Changing a nanobody against a Spo0A homolog

The target was the Stage 0 sporulation protein A homolog from Anoxynatronum, possibly a single domain of it.

Target sequence: MHREKILVADSSEVSRKKVCDMLNRQGYWTFQATDGAHTLRVARKLKPDLVIIDAGIWGMSAAELGRIIETDNLSTVLYLASQVTPEFLDMIQKRHVYAYLTKPLQSRQMGQILDFAMVNARKIASLTDKVTRLERSLEGRKTVDRAKGLLMDQKQLTEQEAYAYLRRKAMDNGITLEQAAEAIMQQLQPSGNSA

Starting nanobody, numbered sequentially along the chain: QVQLQESGGGLVQAGGSLRLSCAASGSISDDYAMGWYRQAPGKEREFVAGILDDDITLYADSVKGRFTISRDNDTVYLQMNSLKPEDTAVYYCAANKLADFNPRGDADYWGQGTQVTVSS

Computed backbone of the complex, before any changes:
């Protein structure tokens, strides 16, 4: 049973409702948007699992809308078109999911493409989380390295002594090594880095 | 801890109107949706309407066109027009962190409920 939320961005009321009805029958929760600005407002608040964007969406180009949604990490984008033109295919090639829907919609085709898109959306979210965690860990290590360098230069310590100093400060204060390094950076560089 | 308090229930004749209110004690995060469920005697609680803001609203099919949900910060309202005897139920305010209003009644916080009775 699907619990995913899908935002359908389509300026044609008839088309938009038909897509939503088909999605509802497959167990999805659906939300609607009528133009590009409306789509962005809803996507930012709702963070849907998928946004289906009609190629003729009003208010901004479908390409720009999809780009913003992906760049801001709001959702996964899937385009919908009546005609598959070379320009439409170029737009799709720039998206995380290399798939699209065509009008008139068929339930089997839509179900298969949605399953593919949802699997990819989950994988992208997982990888993004892993990258974020790795970046934080690397930044923490860079902070420790900078604090060691300052201690070596300003207190005439060897690298081993600077590291021991940081470890002792962390233990004495019940904080992480990274937090101890940040404290030393503030003490030895009260103005910090220039803006 | 968020606590929800409903008001505005009562007795009304069929075809009449009522306006329900729900106020949250304490701050509710901007990413919390608020809404209404109802439970008639001997039936399971069912979703009525939900709102995150003016752009994001949901209605059960049974109330579309008759009920209007609105929200002002941490207070949610349900305007109920063209009431039917089938609308008779205890109406519960609810809040859910994930904007995830499910007809199965999945919510993080619940109010105490307010009785709505629609006479024929």
């Amino acid at each position: 049973m699907h619990r995913e939320k899908i935002l359908v961005a389509d300026s044609s009321e008839v088309s938009r409702k038909k897509v939503c009805d088909m999605l509802n029958r497959q167990g999805y929760w659906t939300f609607q948007a009528t133009d590009g600005a409306h789509t962005l407002r809803v996507a930012r608040k709702l963070k849907p699992d998928l946004v289906i964007i009609d190629a003729g969406i009003w208010g901004m180009s479908a390409a720009e809308l999809g780009r913003i949604i992906e760049t801001d990490n709001l959702s996964t984008v899937l385009y919908l078109a009546s005609q598959v033109t070379p320009e439409f295919l170029d737009m799709i090639q720039k998206r995380h999911v290399y798939a699209y829907l065509t009008k008139p919609l068929q339930s089997r085709q839509m179900g298969q493409i949605l399953d593919f898109a949802m699997v990819n959306a989950r994988k992208i979210a997982s990888l993004t989380d892993k990258v974020t965690r790795l970046e934080r860990s690397l930044e923490g290590r860079k902070t420790v390295d900078r604090a060691k360098g300052l201690l070596m230069d300003q207190k005439q310590l060897t690298e081993q002594e600077a590291y021991a100093y940081l470890r002792r400060k962390a233990m004495d204060n019940g904080i992480t090594l990274e937090q101890a390094a940040e404290a030393i950076m503030q003490q030895l560089q009260p103005s910090g880095n220039s803006a | 801890q968020v606590q929800l308090q409903e008001s505005g229930g009562g007795l009304v004749q069929a075809g009449g109107s009522l306006r329900l209110s729900c106020a949250a004690s304490g701050s509710i995060s901007d990413d919390y949706a608020m809404g209404w469920y109802r439970q008639a005697p001997g039936k399971e609680r069912e979703f009525v309407a939900g709102i995150l803001d003016d752009d994001i609203t949901l209605y059960a099919d049974s109330v579309k066109g008759r009920f209007t949900i609105s929200r002002d910060n941490d207070t949610v309202y349900l305007q109920m027009n063209s009431l039917k005897p089938e609308d008779t139920a205890v109406y519960y305010c609810a809040a859910n962190k994930l904007a995830d209003f499910n007809p199965r009644g999945d919510a993080d916080y619940w109010g105490q409920g307010t009785q709505v009775t629609v006479s024929s």

All structures here, and all gains, losses and ties in binding, are computed estimates rather than measurements.

The first variant, D53Y with D100Y, was predicted to impair binding. In the nanobody's CDR2 loop, D53 had formed a salt bridge with K45 on a target helix, while D100 in CDR3 had no stable partner. Tyrosine cannot supply that negative charge, a plausible cost, but the variant could not be placed reliably and the replacements were not separated. The starting design remained the template, the best design so far.

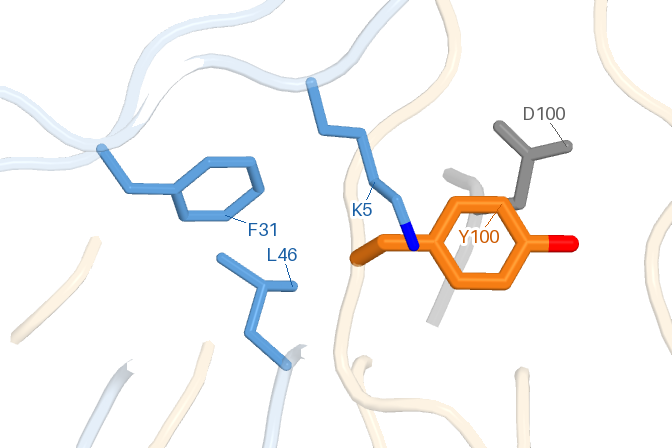
D100Y near target K5, F31 and L46, with the old side chain gray, the new one orange and target residues blue. Throughout, dashed lines are the polar contacts of just the one model drawn; some don't hold up in repeat predictions, and the text doesn't count them.

Combining I56W and N102L was also predicted to diminish binding. The nanobody's I56 had nestled against target F31, V42 and K45, where a strand meets the helix, and its N102 had rested on target W29. Tryptophan may have been too bulky for the isoleucine's spot, though no dependable pose emerged to show it.

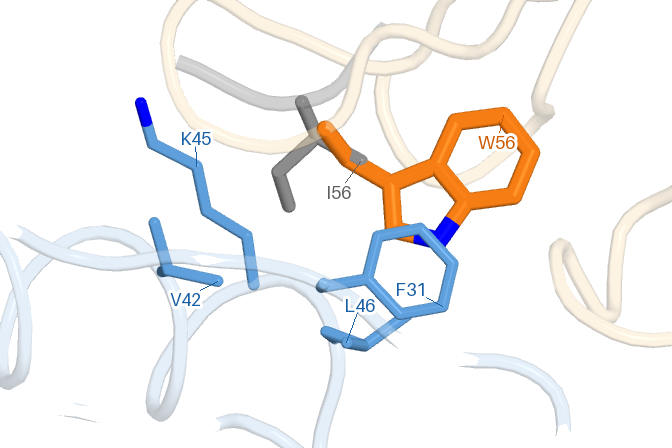
I56W overlaid on the earlier pose, with target F31, V42, K45 and L46.

L58D with N102S was predicted to impair binding. L58 in CDR2 had lain against the target's strand residues W29 and F31, and N102 against W29. The new arrangement was uncertain, but a carboxylate is a poor partner for aromatic faces, and serine offers little surface to cover them.

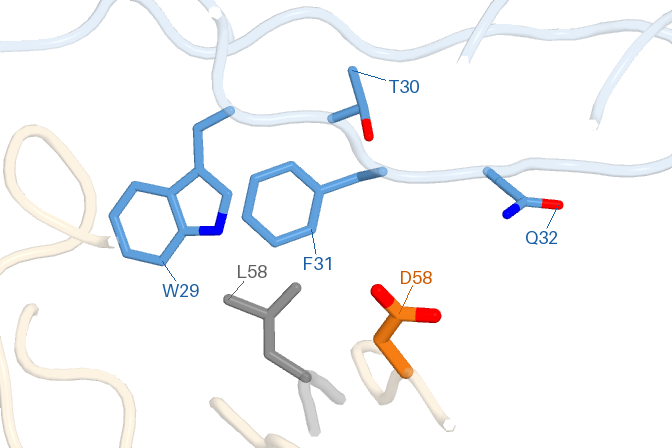
L58D beside target W29, T30, F31 and Q32.

The pair T57I and D100E was predicted to improve binding and became the template. Neither old residue had held a steady contact. Afterwards I57 in CDR2 only grazed target F31, and E100 still had no consistent partner, so the contacts did little to explain the gain.

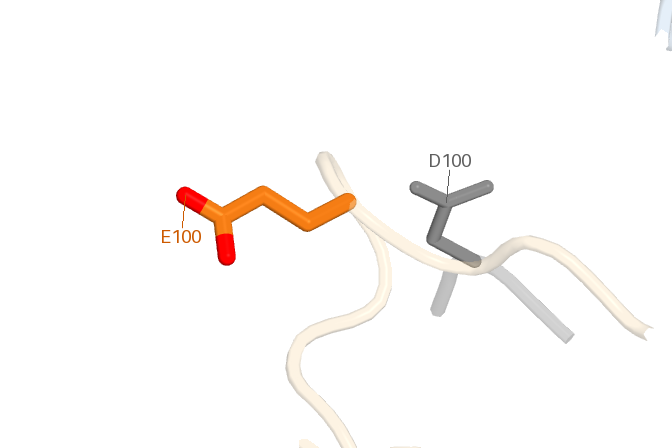
D100E, with the old binder overlaid on the new pose and no target residue close enough to draw.

D53L alone was predicted to diminish binding sharply. Leucine is close to aspartate in size but cannot form its salt bridge with target K45, and the variant had no convincing pose. That pointed to charge as the useful property here.

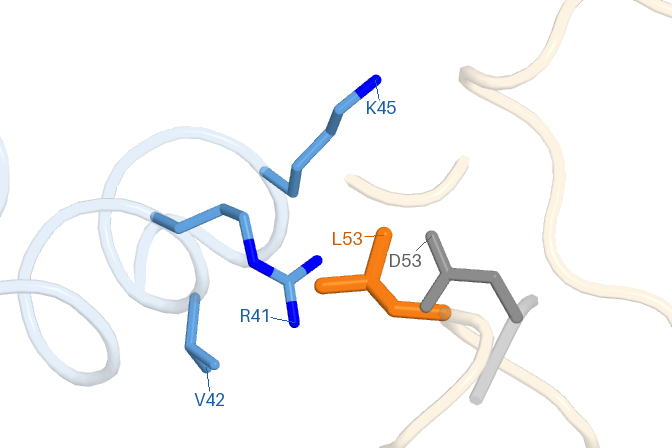
D53L with target R41, V42 and K45.

With D53S, binding was predicted to be impaired, though less severely, and the pose was again unresolved. Serine is small and polar, which may sit more comfortably beside the target's K45 than leucine does, but it too lacks the charge for a salt bridge.

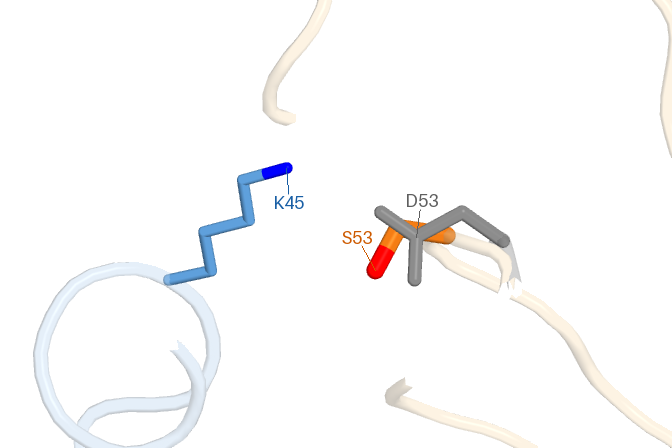
D53S next to target K45.

Together, I56S and L98V were predicted to impair binding greatly. In the template, I56 lay against target F31, V42 and K45, and L98 in CDR3 against K45 and L46. Serine would strip most of the hydrophobic surface from position 56, but with no trustworthy pose and both residues changed, the cause stayed open.

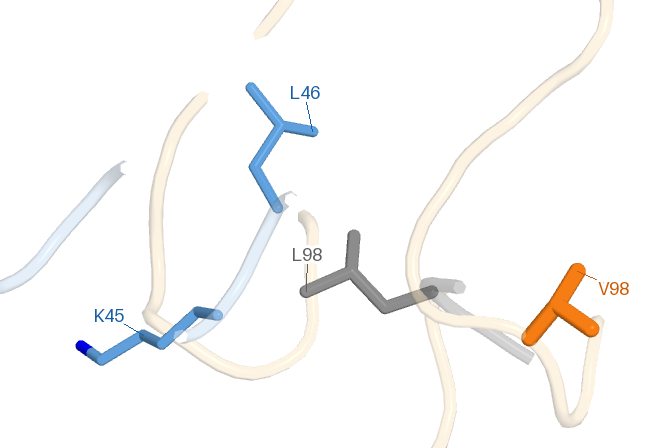
L98V overlaid on the earlier pose, with target K45 and L46.

L98G was predicted to boost binding and was carried forward. Glycine gave up the leucine's contacts with target K45 and L46, yet other residues gained. The nanobody's I56 and A99 now both reached L46, and the A99 backbone formed a hydrogen bond with K5 on a target strand. Removing the side chain may have let CDR3 settle closer, so a residue that touches the target is not necessarily helping.

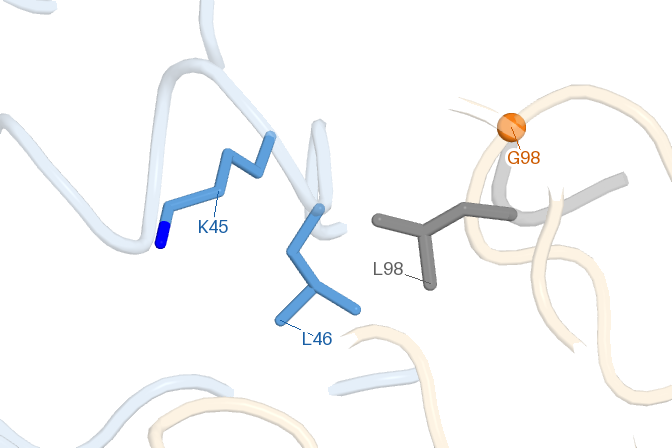
L98G with target K45 and L46.

A variant carrying I56F and R104K was predicted to diminish binding substantially and could not be positioned with confidence. I56 had fitted among target F31, V42, K45 and L46, whereas R104 in CDR3 had no lasting contact. Crowding by the rigid phenylalanine ring seemed the likelier cause, although it was not tested alone.

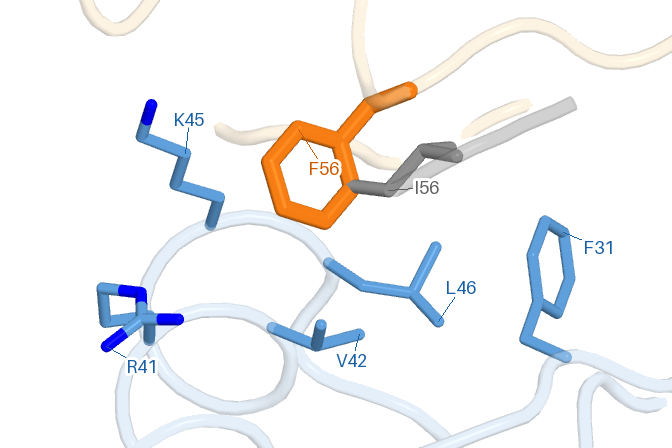
I56F among target F31, R41, V42, K45 and L46.

L58R was predicted to impair binding severely. The leucine had covered target W29 and F31, and no reliable pose was found with arginine. Taken with the earlier aspartate variant, this suggested that the aromatic patch preferred a nonpolar partner to either charge.

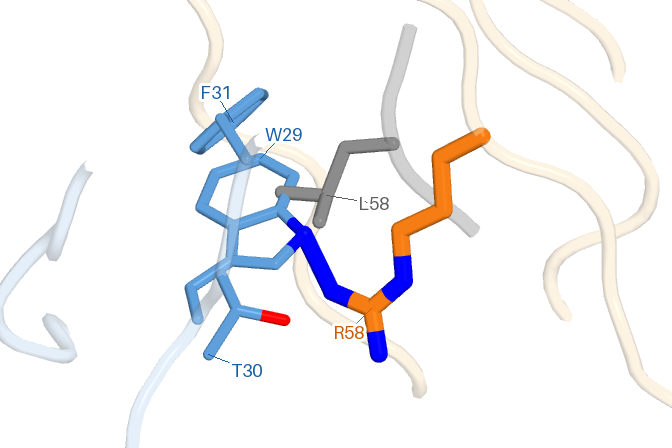
L58R beside target W29, T30 and F31.

D54E and I57L, both in CDR2, were together predicted to improve binding, and both entered the template. Position 54 had no steady target contact before or after, and L57 brushed target F31 as lightly as isoleucine had. The contacts offered no explanation.

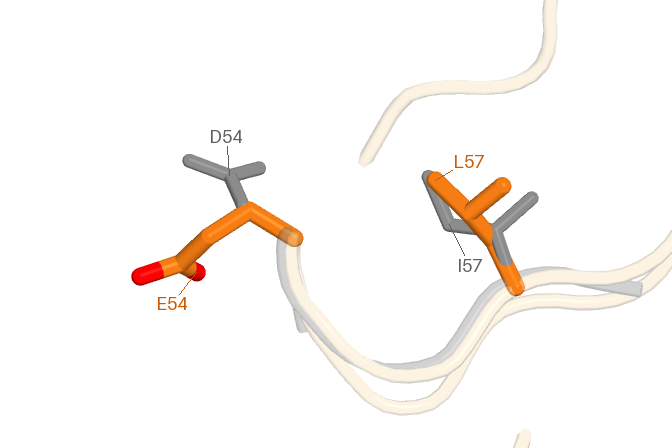
I57L and D54E, with no target residue close enough to draw.

For D55P with A99V, the prediction was greatly diminished binding, without a dependable pose. D55 in CDR2 had hydrogen-bonded to target H38 and leaned on V42, while A99 had touched L46 and bonded to K5 through its backbone. Proline removes the carboxylate and constrains the loop, and valine adds bulk at a close approach. Either could have been responsible.

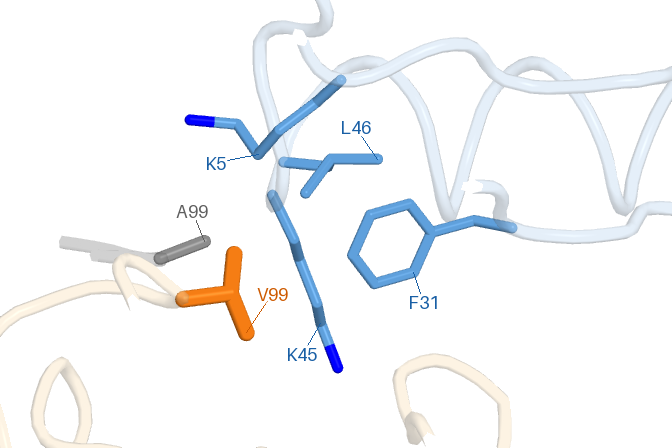
A99V with target K5, F31, K45 and L46.

The conservative replacement I56V was predicted to impair binding. Valine stayed against target F31 and K45 but lost the isoleucine's contacts with V42 and L46. A side chain just one carbon shorter apparently no longer filled the space between strand and helix.

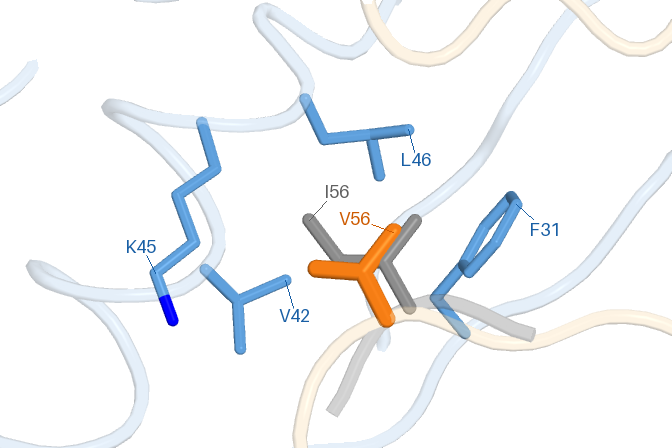
I56V among target F31, V42, K45 and L46.

L58F was predicted to boost binding and joined the template. Phenylalanine kept the leucine's contacts with target W29 and F31 and extended to K5. Elsewhere, the nanobody's framework residue D61 gained a salt bridge with R3 in a target loop, while its F101 lost contact with F31. A broad, uncharged ring probably suited this aromatic surface better than leucine or the charged side chains had.

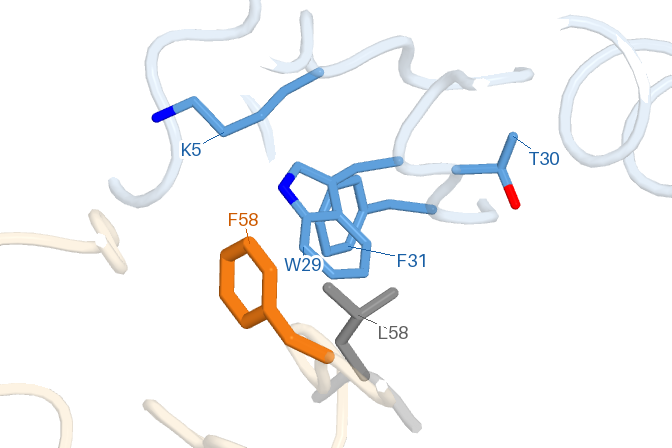
L58F against target K5, W29, T30 and F31.

D53K was predicted to diminish binding markedly, and its pose was uncertain. It put a positive charge where aspartate had paired with target K45, presumably turning attraction into repulsion. As with tyrosine, leucine and serine, the result fitted a need for negative charge there.

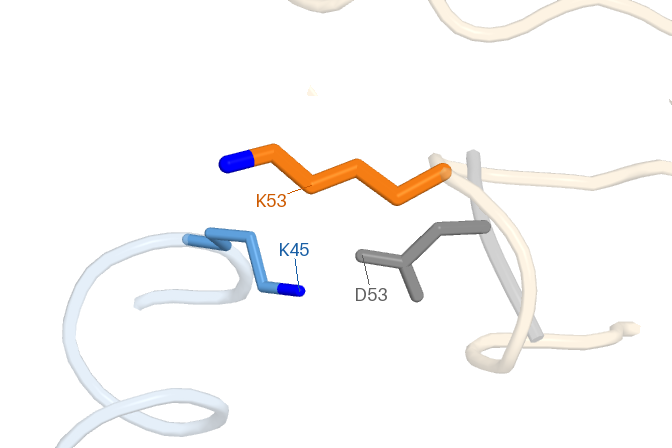
D53K overlaid on the earlier pose, with target K45.

Y59I with E100Q was predicted to leave binding about the same, so the template stayed. Position 59 in CDR2 only skimmed target W29 with either side chain. E100 had by now acquired a salt bridge with target K5, which glutamine reduced to a glancing contact. That bridge may have contributed little, unless Y59I offset its loss.

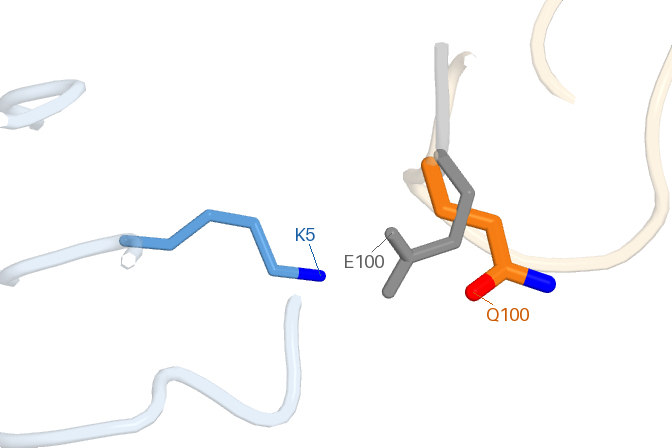
E100Q near target K5.

I56R was predicted to impair binding heavily, and no credible pose emerged. Isoleucine had sat among target F31, V42, K45 and L46. Arginine would bring a long, positively charged side chain into that largely hydrophobic spot, right beside a lysine, which probably made it a mismatch in both shape and charge.

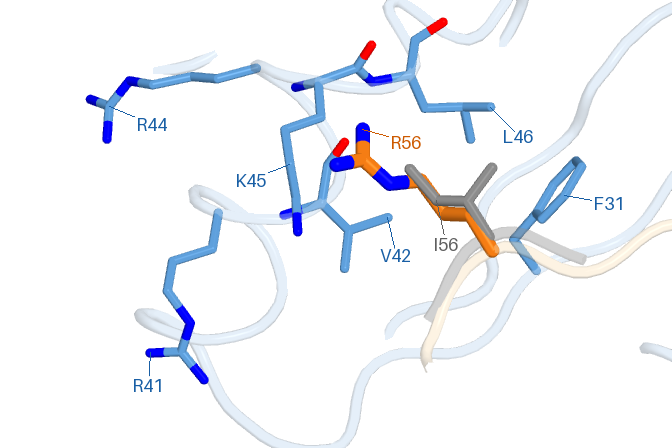
I56R overlaid on the earlier pose, with target F31, R41, V42, R44, K45 and L46.

The best design overall was the template that emerged from L58F, differing from the start by D54E, T57L, L58F, L98G and D100E. It was predicted to bind far better than the starting nanobody, with moderate confidence in the modelled interface.

Final sequence: QVQLQESGGGLVQAGGSLRLSCAASGSISDDYAMGWYRQAPGKEREFVAGILDEDILFYADSVKGRFTISRDNDTVYLQMNSLKPEDTAVYYCAANKGAEFNPRGDADYWGQGTQVTVSS

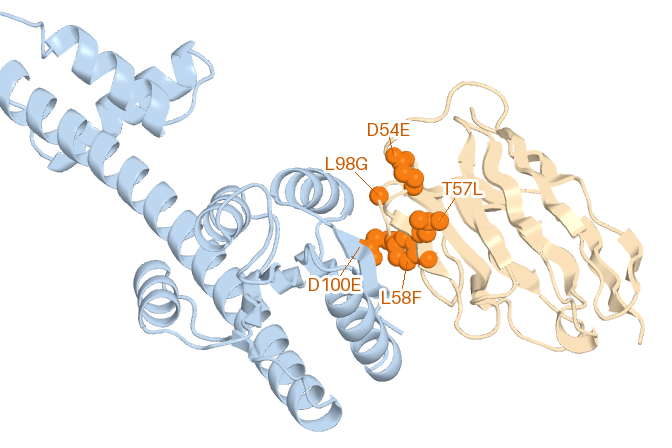
The final complex, with the target pale blue, the binder pale orange and side chains that differ from the start as orange spheres.

The predictions favored a binder that covered the target's strand residues W29 and F31 and the neighboring helix, with CDR2 carrying much of the interface. At binder position 56 they favored isoleucine, which reached target F31, V42, K45 and L46. At 58 they favored phenylalanine against target K5, W29 and F31, with the framework's F47 also resting on W29. At 53 they favored aspartate, paired with target K45. In CDR3, glycine did best at 98, apparently letting A99 approach target K5 and L46.

Around that core, the binder's D55 bonded to target H38, D61 paired with R3 and E100 with K5, though none was tested alone and the E100 charge appeared dispensable. The predictions argued against removing or reversing the charge at 53, putting a charge at 58, and shrinking or charging 56. From paired replacements only, they also cautioned against aromatic bulk at 56 and against proline at 55 combined with valine at 99.